The site on this target, a Uma2 family endonuclease from Gemmatimonas sp., posed a mixed chemical problem. A binder had to satisfy the backbone hydrogen-bonding groups of a strand, cover a patch of tryptophans and aliphatic side chains, and accommodate nearby arginines.

Target sequence: MAMPHSRPLSTRFPERSLWTVADLEQLPDDGNRYEILYGELLVTPLPSVGHQGVARRLCLLIAPWCRAHTGWKMLRPGGVYVNETNWFEPDNAVYPAPEFPERRWQEMPPPVLVVEVLSPSTRKRDRHRKRPAYLAYGVAEVWTID

Starting 80-residue minibinder: MKIKIEIPLEKGSKFLFQPILEKFMEENPDDDIDVEIYDVPEDIKEEVKKRLDEIMAFLEEIKGKGRRRVRLVEVSDEDE

Predicted complex (target, then binder):
Amino acid sequence: MAMPHSRPLSTRFPERSLWTVADLEQLPDDGNRYEILYGELLVTPLPSVGHQGVARRLCLLIAPWCRAHTGWKMLRPGGVYVNETNWFEPDNAVYPAPEFPERRWQEMPPPVLVVEVLSPSTRKRDRHRKRPAYLAYGVAEVWTID
Amino acid sequence: MKIKIEIPLEKGSKFLFQPILEKFMEENPDDDIDVEIYDVPEDIKEEVKKRLDEIMAFLEEIKGKGRRRVRLVEVSDEDE
């Protein structure tokens, strides 16, 4: 079933009591990032140029260090599937595997590092709700950057 | 630029990515960078303090316009 990616931006998303990963296919292709936290849809606008610059500078340091010292692999952005009602897309993520065979996100281990660069519209949510969720899932280190 | 990095260690990780943090601060000498380490379990607190001292000694040898600070804090949240 194809999503209607070419539709004009909707004014608001449908109200739901519980969002799942399958529901994300129905959302518009509008530049926003869509995540799910305990069934709640989290909407993150396109980050600022400065925000992307910090995430990129960290990526350029993390990836080669991991390659040289651990064999862990970094993805930018990451994908973190906990279950059907908890899905995240951190700015950077490092996984404890030297190789990624073709795998679904559901089959990935928890990252050893997640980096989230905060924006004014998301910082309280990310500090108080997402960060604890990453830690409860078993992510070893979570860096939030403001 | 002013950058704040917050790192909870409640899972008992021993600051696994310290070298990345040091390199980031070295490569951005004109940024103000404030690193807060928090929720450190008691059984690793002395090791973490030792690593923070290493970082601060490293930073004293880097020239730049930015203030750089790495510290162990009791609570990172500013709700109060």

All structures and outcomes described here were predicted by computer, and none was measured. At each step, a script made substitutions in the working design, the best binder so far.

## Step 1: K4T, S13I, E27F

In the binder's first strand, Lys4 paired its backbone with the target's Asp146. Loop residue Ser13 hydrogen-bonded to the target's Glu141, and Glu27, in the first helix, grazed the target's Leu61.

Judged against the starting design, the variant's predicted hold was looser. Thr4 paired with the target's Thr144 instead, and Phe27 packed on its Leu61. Ile13 made no lasting contact, and the binder's Phe17 left the target's Trp65 and Trp72, losses that may have outweighed the new packing.

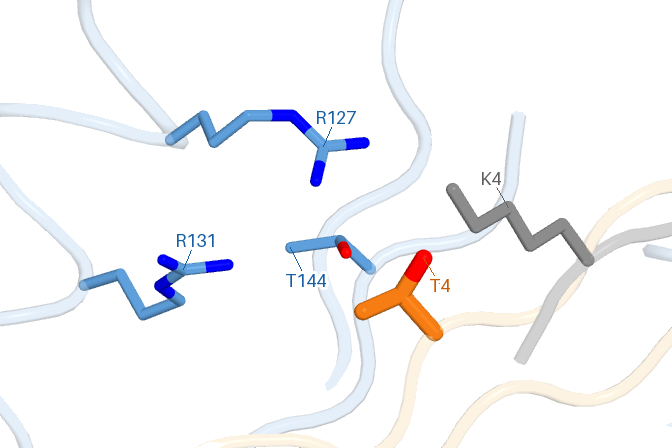
K4T near the target's Arg127, Arg131 and Thr144, with old side chains gray, new ones orange and target residues blue. Throughout, dashed lines are the polar contacts of just the one model drawn; a bond that most other predictions lack is treated as absent in the text.

## Step 2: M1H, L21H, N28S

Met1 rested on the target's Val54, helical Leu21 on its Trp143, and loop residue Asn28 hydrogen-bonded to its Arg57.

These substitutions were likely very detrimental to binding. No reliable pose emerged, so the cause was uncertain, although polar histidines would be poor replacements for two nonpolar contacts.

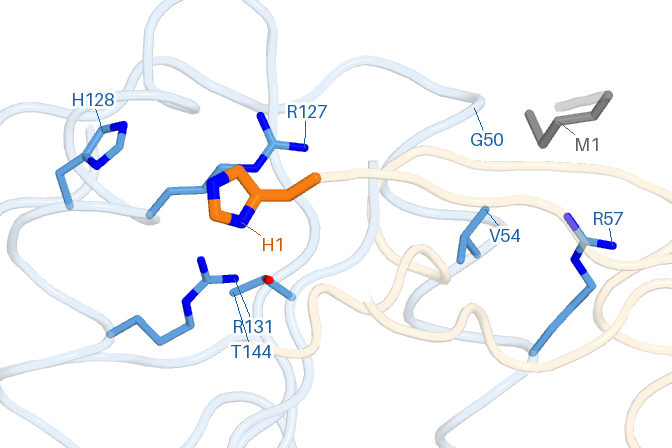
M1H overlaid on the earlier pose, near the target's Val54 and Arg57.

## Step 3: E6D, E78I, D79N

Strand residue Glu6 formed salt bridges with the target's Arg127 and Arg131 and paired with its Thr144. In the binder's tail, Glu78 also bridged to the target's Arg127, while Asp79 brushed its His128.

The bottom line was improved predicted binding, and this became the working design. The strand slid by two residues: Asp6 now paired with the target's Val142, and the binder's Lys2 with the target's Asp146. Asp6 kept both salt bridges and packed on the target's Arg131 and Leu135, while Ile78 and Asn79 made no lasting contact. The shorter acid may have suited this register, or strand alignment, though it was not tested alone.

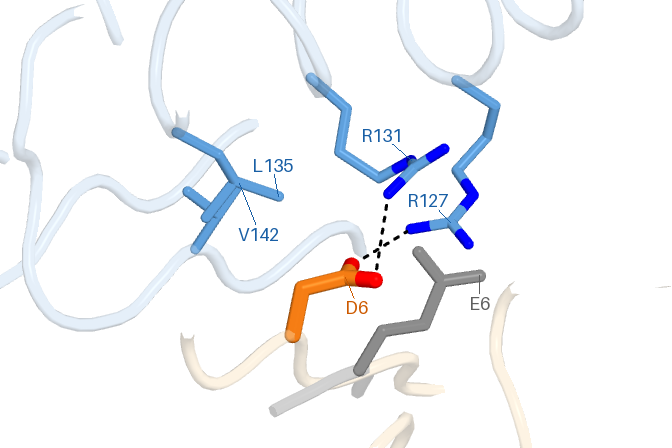
E6D with the target's Arg127, Arg131, Leu135 and Val142, the old binder overlaid on the new pose.

## Step 4: F15V, L16E, F17V

In the loop after the strand, Phe15 packed on the target's Glu141, and the backbones of Leu16 and Phe17 hydrogen-bonded to it. Phe17 also filled a pocket lined by the target's Trp65, Trp72, Val94, Val112, Leu113 and Trp143.

Against the working design, the predicted hold was far looser. Val15 and Glu16 lay on the target's Trp65, and Val17 reached only its Trp143. Valine was probably too small for the pocket, and an acid beside tryptophan may have added to the cost.

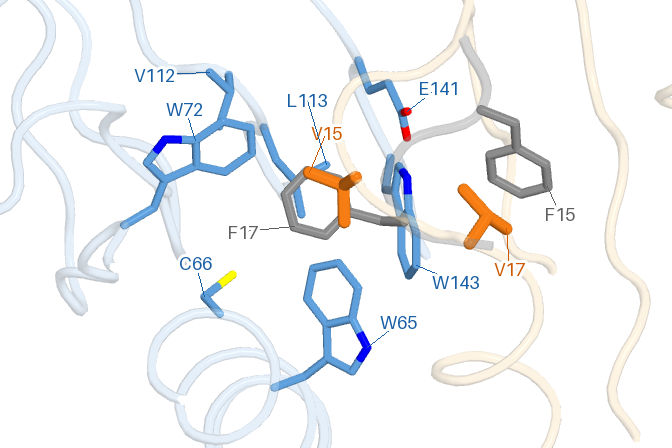
F17V and F15V near the target's Trp65, Trp72, Glu141 and Trp143.

## Step 5: K4R, P8N, L16D

Lys4 paired with the target's Thr144 and lay against its like-charged Arg127. Loop residue Pro8 packed on the target's Leu135 and Ala140, and Leu16 bonded through its backbone to the target's Glu141.

The combination was expected to harm binding greatly. The strand slipped back, pairing Arg4 with the target's Asp146 and Asn8 with its Val142. Asp16 traded its hydrogen bond for contact with the target's Trp65, suggesting a displaced loop.

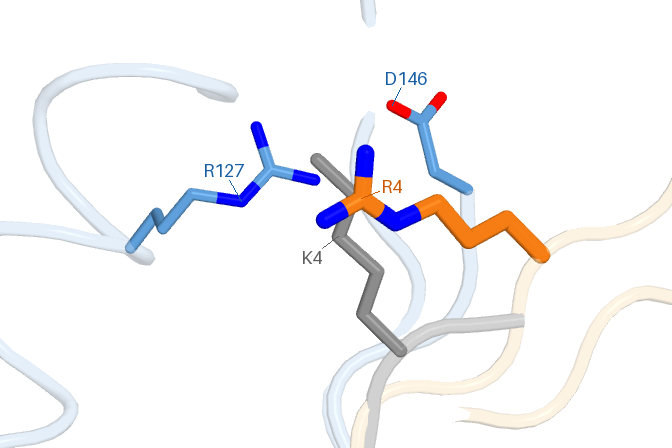
K4R with the target's Arg127 and Asp146, the old binder overlaid on the new pose.

## Step 6: K2N, I5F, F15R

Lys2 paired with the target's Asp146, strand residue Ile5 packed on its Trp143, and Phe15 touched its Glu141.

Predicted binding came out much poorer. Phe5 reached the target's Leu58, Trp143 and Ile145, and Arg15's backbone bonded to its Glu141. However, the strand returned to its starting register and Asn2 lost its pairing. The ring's wider contacts may not have made up for that shift.

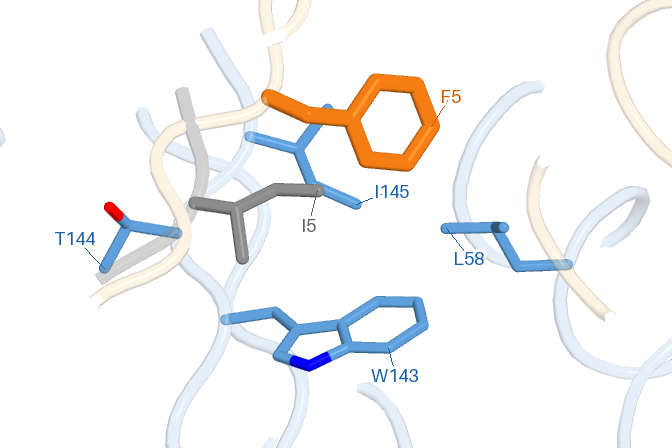
I5F with the target's Leu58, Trp143 and Ile145, the old binder overlaid on the new pose.

## Step 7: K23I, F24Y, N28G

On the first helix, Lys23 packed on the target's Leu61 and Phe24 on its Leu58 and Leu61. Asn28 hydrogen-bonded to the target's Arg57.

The modelled hold was far looser than the working design's, and the variant could not be placed reliably. Burying a tyrosine hydroxyl among leucines or losing the asparagine's bond could have contributed.

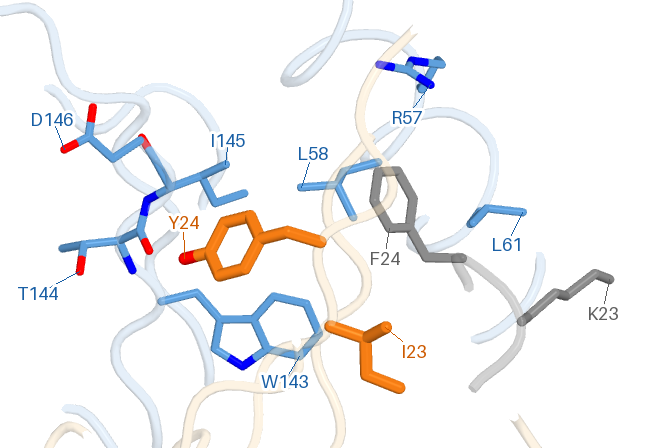
F24Y and K23I overlaid on the earlier pose, near the target's Arg57, Leu58 and Leu61.

## Step 8: P8S, N28F, V75R

Pro8 sat on the target's Leu135 and Ala140, and Asn28 bonded to its Arg57. Val75, in the tail, had no lasting contact.

This set was likely detrimental to binding. Ser8 bonded to the target's Arg131 and Val142 as the strand slipped back. Phe28 packed on the target's Arg57 but could not replace the hydrogen bond, and Arg75 stayed clear. Either the slip or the lost bond might have been responsible.

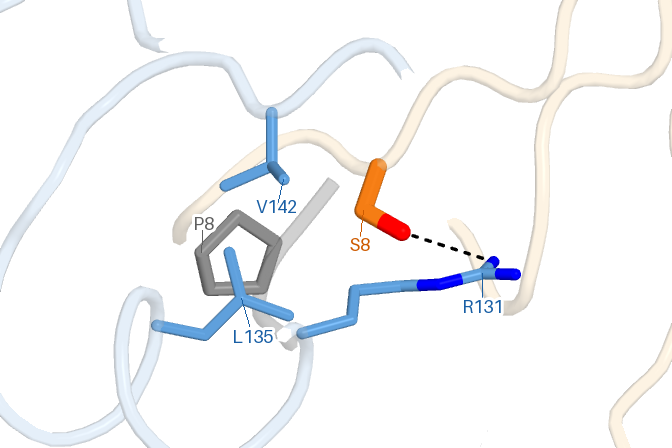
P8S with the target's Arg131, Leu135 and Val142, the old binder overlaid on the new pose.

## Step 9: K4R, P8N, E27Q

Lys4 lay against the target's Arg127 and paired with its Thr144, Pro8 covered its Leu135 and Ala140, and Glu27 grazed its Leu61.

Predicted binding improved, and all three substitutions joined the working design. Arg4 kept its pairing and packed on the target's Arg131 despite their like charges, while Gln27 remained peripheral. Asn8 hydrogen-bonded to the backbone of the target's Leu135 and Val139, and paired with its Ala140. Unlike proline, asparagine has a backbone NH and a side-chain amide to offer, which plausibly secured the strand's end. Step 5 shared K4R and P8N, so its loss pointed toward L16D.

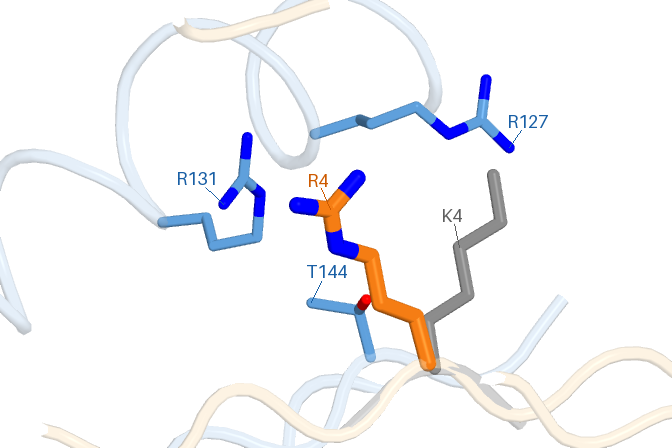
K4R with the target's Arg127, Arg131 and Thr144.

## Step 10: L16D, Y38V, V40I

Leu16 now packed on the target's Trp72 as well as bonding to its Glu141. Tyr38, in the second strand, and loop residue Val40 had no lasting contacts.

Judged against the new working design, the predicted hold was far looser. Asp16 gave up both interactions for the target's Trp65, and the pose shifted. Val38 grazed the target's Arg131, and Ile40 stayed clear. An acid probably fitted badly between tryptophans and a glutamate.

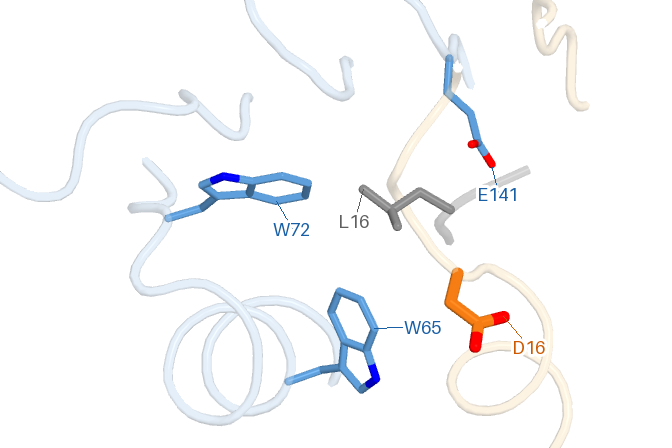
L16D with the target's Trp65, Trp72 and Glu141.

## Step 11: L16D, V48A, E61K

Leu16 again started against the target's Trp72 and Glu141. The binder's Val48 and Glu61, in its second helix, made no lasting target contact.

The substitutions were likely very detrimental to binding. The pose shifted, Asp16 only brushed the target's Trp65, and both helix positions remained uninvolved. That made the aspartate the main suspect, although effects on the binder's fold could not be excluded.

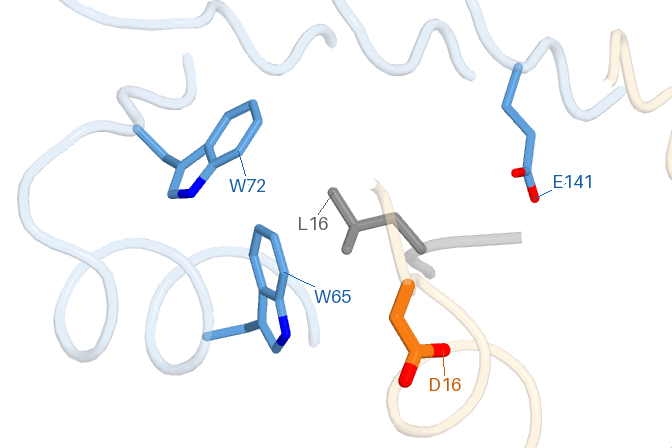
L16D near the target's Trp65, Trp72 and Glu141.

## Step 12: K14G, L16D, E22K

Of loop residues Lys14 and Leu16 and helical Glu22, only Leu16 engaged the target, at Trp72 and Glu141.

The result was much poorer predicted binding. Gly14 grazed the target's Trp72, Asp16 grazed its Trp65, and Lys22 stayed clear. The overall pose held, but the binder's Phe17 lost the target's Trp72, suggesting that local loop disruption was costly in itself.

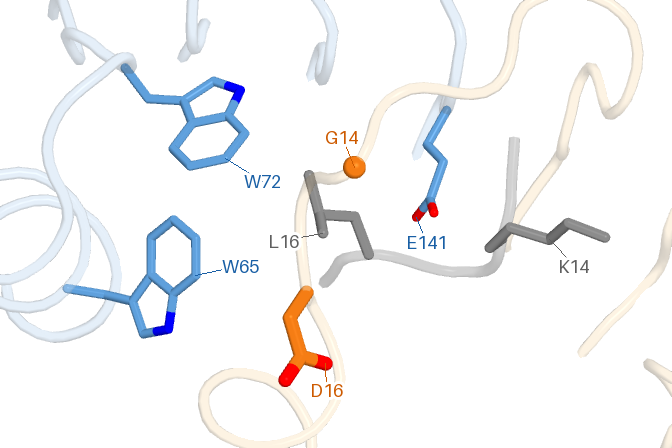
L16D and K14G with the target's Trp65, Trp72 and Glu141.

## Step 13: K2M, D6L, P19S

Lys2 paired with the target's Asp146, while Asp6 paired with its Val142 and formed a salt bridge with its Arg131. Pro19, early in the first helix, packed on the target's Trp65.

The variant's predicted hold was far looser. Ser19 kept its contact, but Met2 disengaged and Leu6 moved to the target's Arg127 and Thr144. Leucine cannot balance an arginine's charge, which may have let the strand slip.

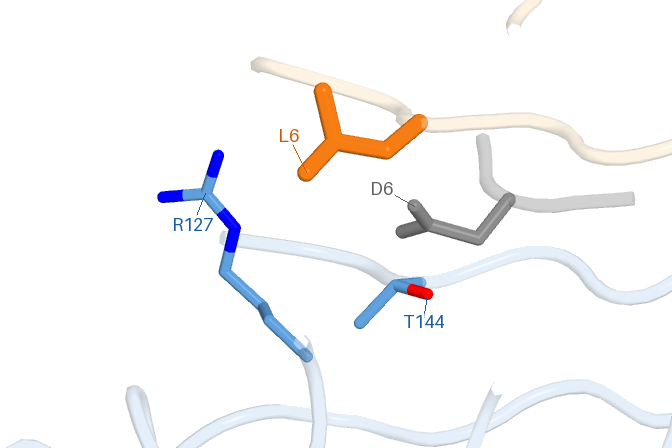
D6L with the target's Arg127 and Thr144, the old binder overlaid on the new pose.

## Step 14: K2R, I5L, N79D

Lys2 paired with the target's Asp146, Ile5 packed on its Trp143, and Asn79 had no lasting partner.

These substitutions were expected to hurt binding. The strand slipped, Leu5 moved to the target's Ile145, and neither Arg2 nor Asp79 held a contact. Isoleucine's branching near the backbone favors strands, so both leucine and the earlier phenylalanine may have supported the register less well.

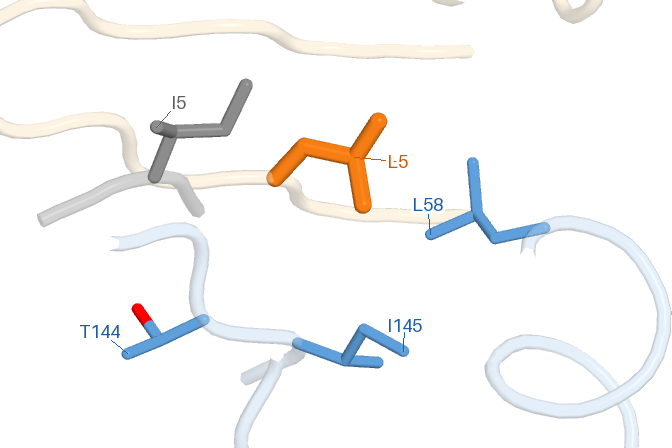
I5L with the target's Leu58, Thr144 and Ile145, the old binder overlaid on the new pose.

## Step 15: N8G, Q27E, D39I

Asn8 bonded to the backbone of the target's Leu135, Val139 and Ala140. Gln27 grazed the target's Leu61, and loop residue Asp39 had no lasting contact.

Predicted binding was much poorer. Gly8 kept only the pairing with the target's Ala140, while Glu27 and Ile39 remained peripheral. The binder's Phe17 also left the target's Trp65 and Trp72. Removing the asparagine side chain may have loosened the loop that followed.

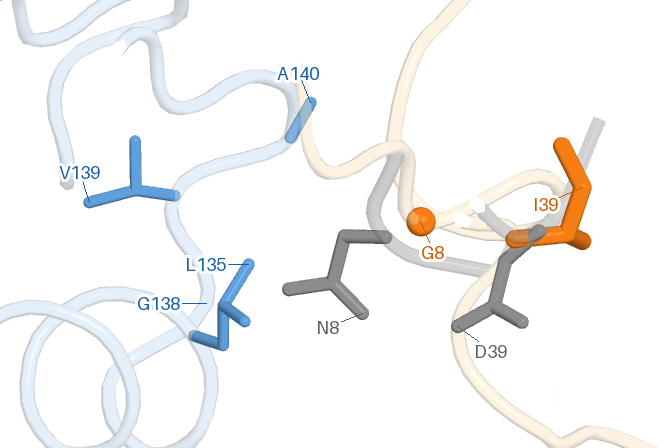
N8G and D39I with the target's Leu135, Gly138, Val139 and Ala140.

## Step 16: L16I, F24I, D31N

Leu16 contacted the target's Trp72 and Glu141, Phe24 covered its Leu58 and Leu61, and loop residue Asp31 formed a salt bridge with its Arg57.

The modelled hold was far looser. Ile16 kept its contacts and added the target's Trp65, but Ile24 lost the target's Leu58, Asn31 lost the salt bridge, and the strand slipped. Those losses offered a likelier explanation than the change at position 16.

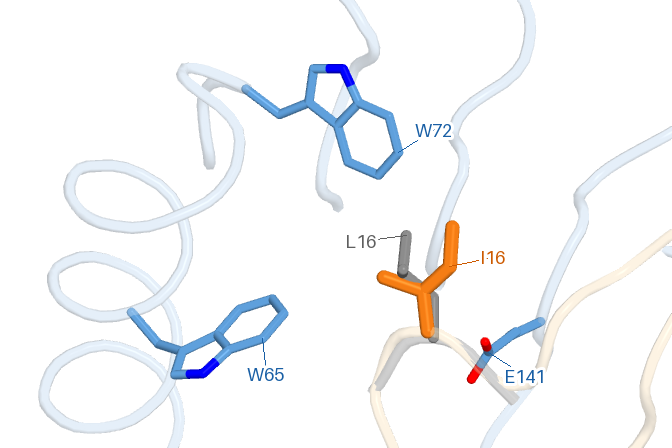
L16I with the target's Trp65, Trp72 and Glu141.

## Step 17: D6S, S13M, E80Y

Asp6 formed a salt bridge with the target's Arg131, and Ser13 hydrogen-bonded to the backbone of its Ala140. Terminal Glu80 had no lasting contact.

This set was likely detrimental to binding. Ser6 preserved the register but offered the target's Arg131 only a neutral hydrogen bond. Met13 packed on the target's Ala140 without bonding to it, and Tyr80 brushed its His128. Weaker polar interactions probably accounted for the decline.

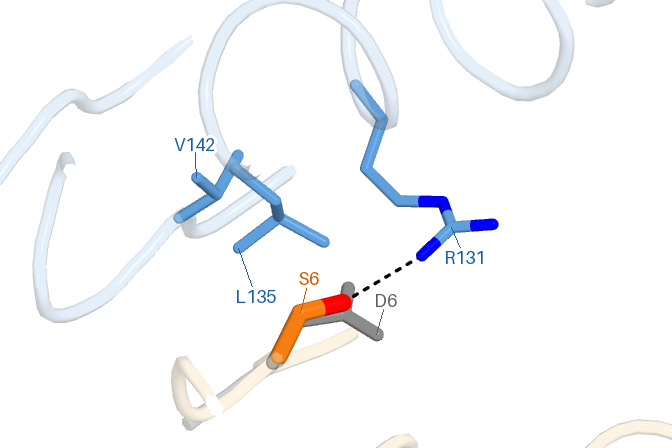
D6S with the target's Arg131, Leu135 and Val142.

## What the predictions favored

The best design came from step 9 and carried K4R, E6D, P8N, E27Q, E78I and D79N. It was predicted to bind far better than the start, with a confidently modelled interface.

Final sequence: MKIRIDINLEKGSKFLFQPILEKFMEQNPDDDIDVEIYDVPEDIKEEVKKRLDEIMAFLEEIKGKGRRRVRLVEVSDINE

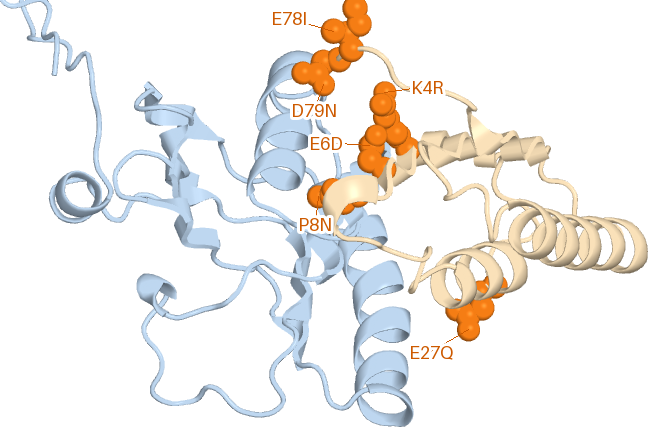
The final complex, with the target pale blue, the binder pale orange and substituted side chains as orange spheres.

Because substitutions came in groups, individual preferences remained inferences. The predictions favored a binder strand pairing Lys2, Arg4, Asp6 and Asn8 with the target's Asp146, Thr144, Val142 and Ala140. They suggested a branched hydrophobe at binder position 5, a short acid at 6 facing the target's Arg131, and an amide at 8 to bond with the target's backbone.

In the binder's loop, they favored a small hydrogen-bonding residue at 13, leucine at 16 and a large aromatic at 17 for the tryptophan-lined pocket. Its helix needed nonpolar Ile20, Leu21 and Phe24 over the target's leucines and tryptophans, followed by Asn28 and Asp31 to meet the target's Arg57.

The changes to avoid were shrinking the aromatic anchors, adding polarity to the helix's contact face, removing the acid at 6 or 31 and, most consistently, placing an acid at binder position 16.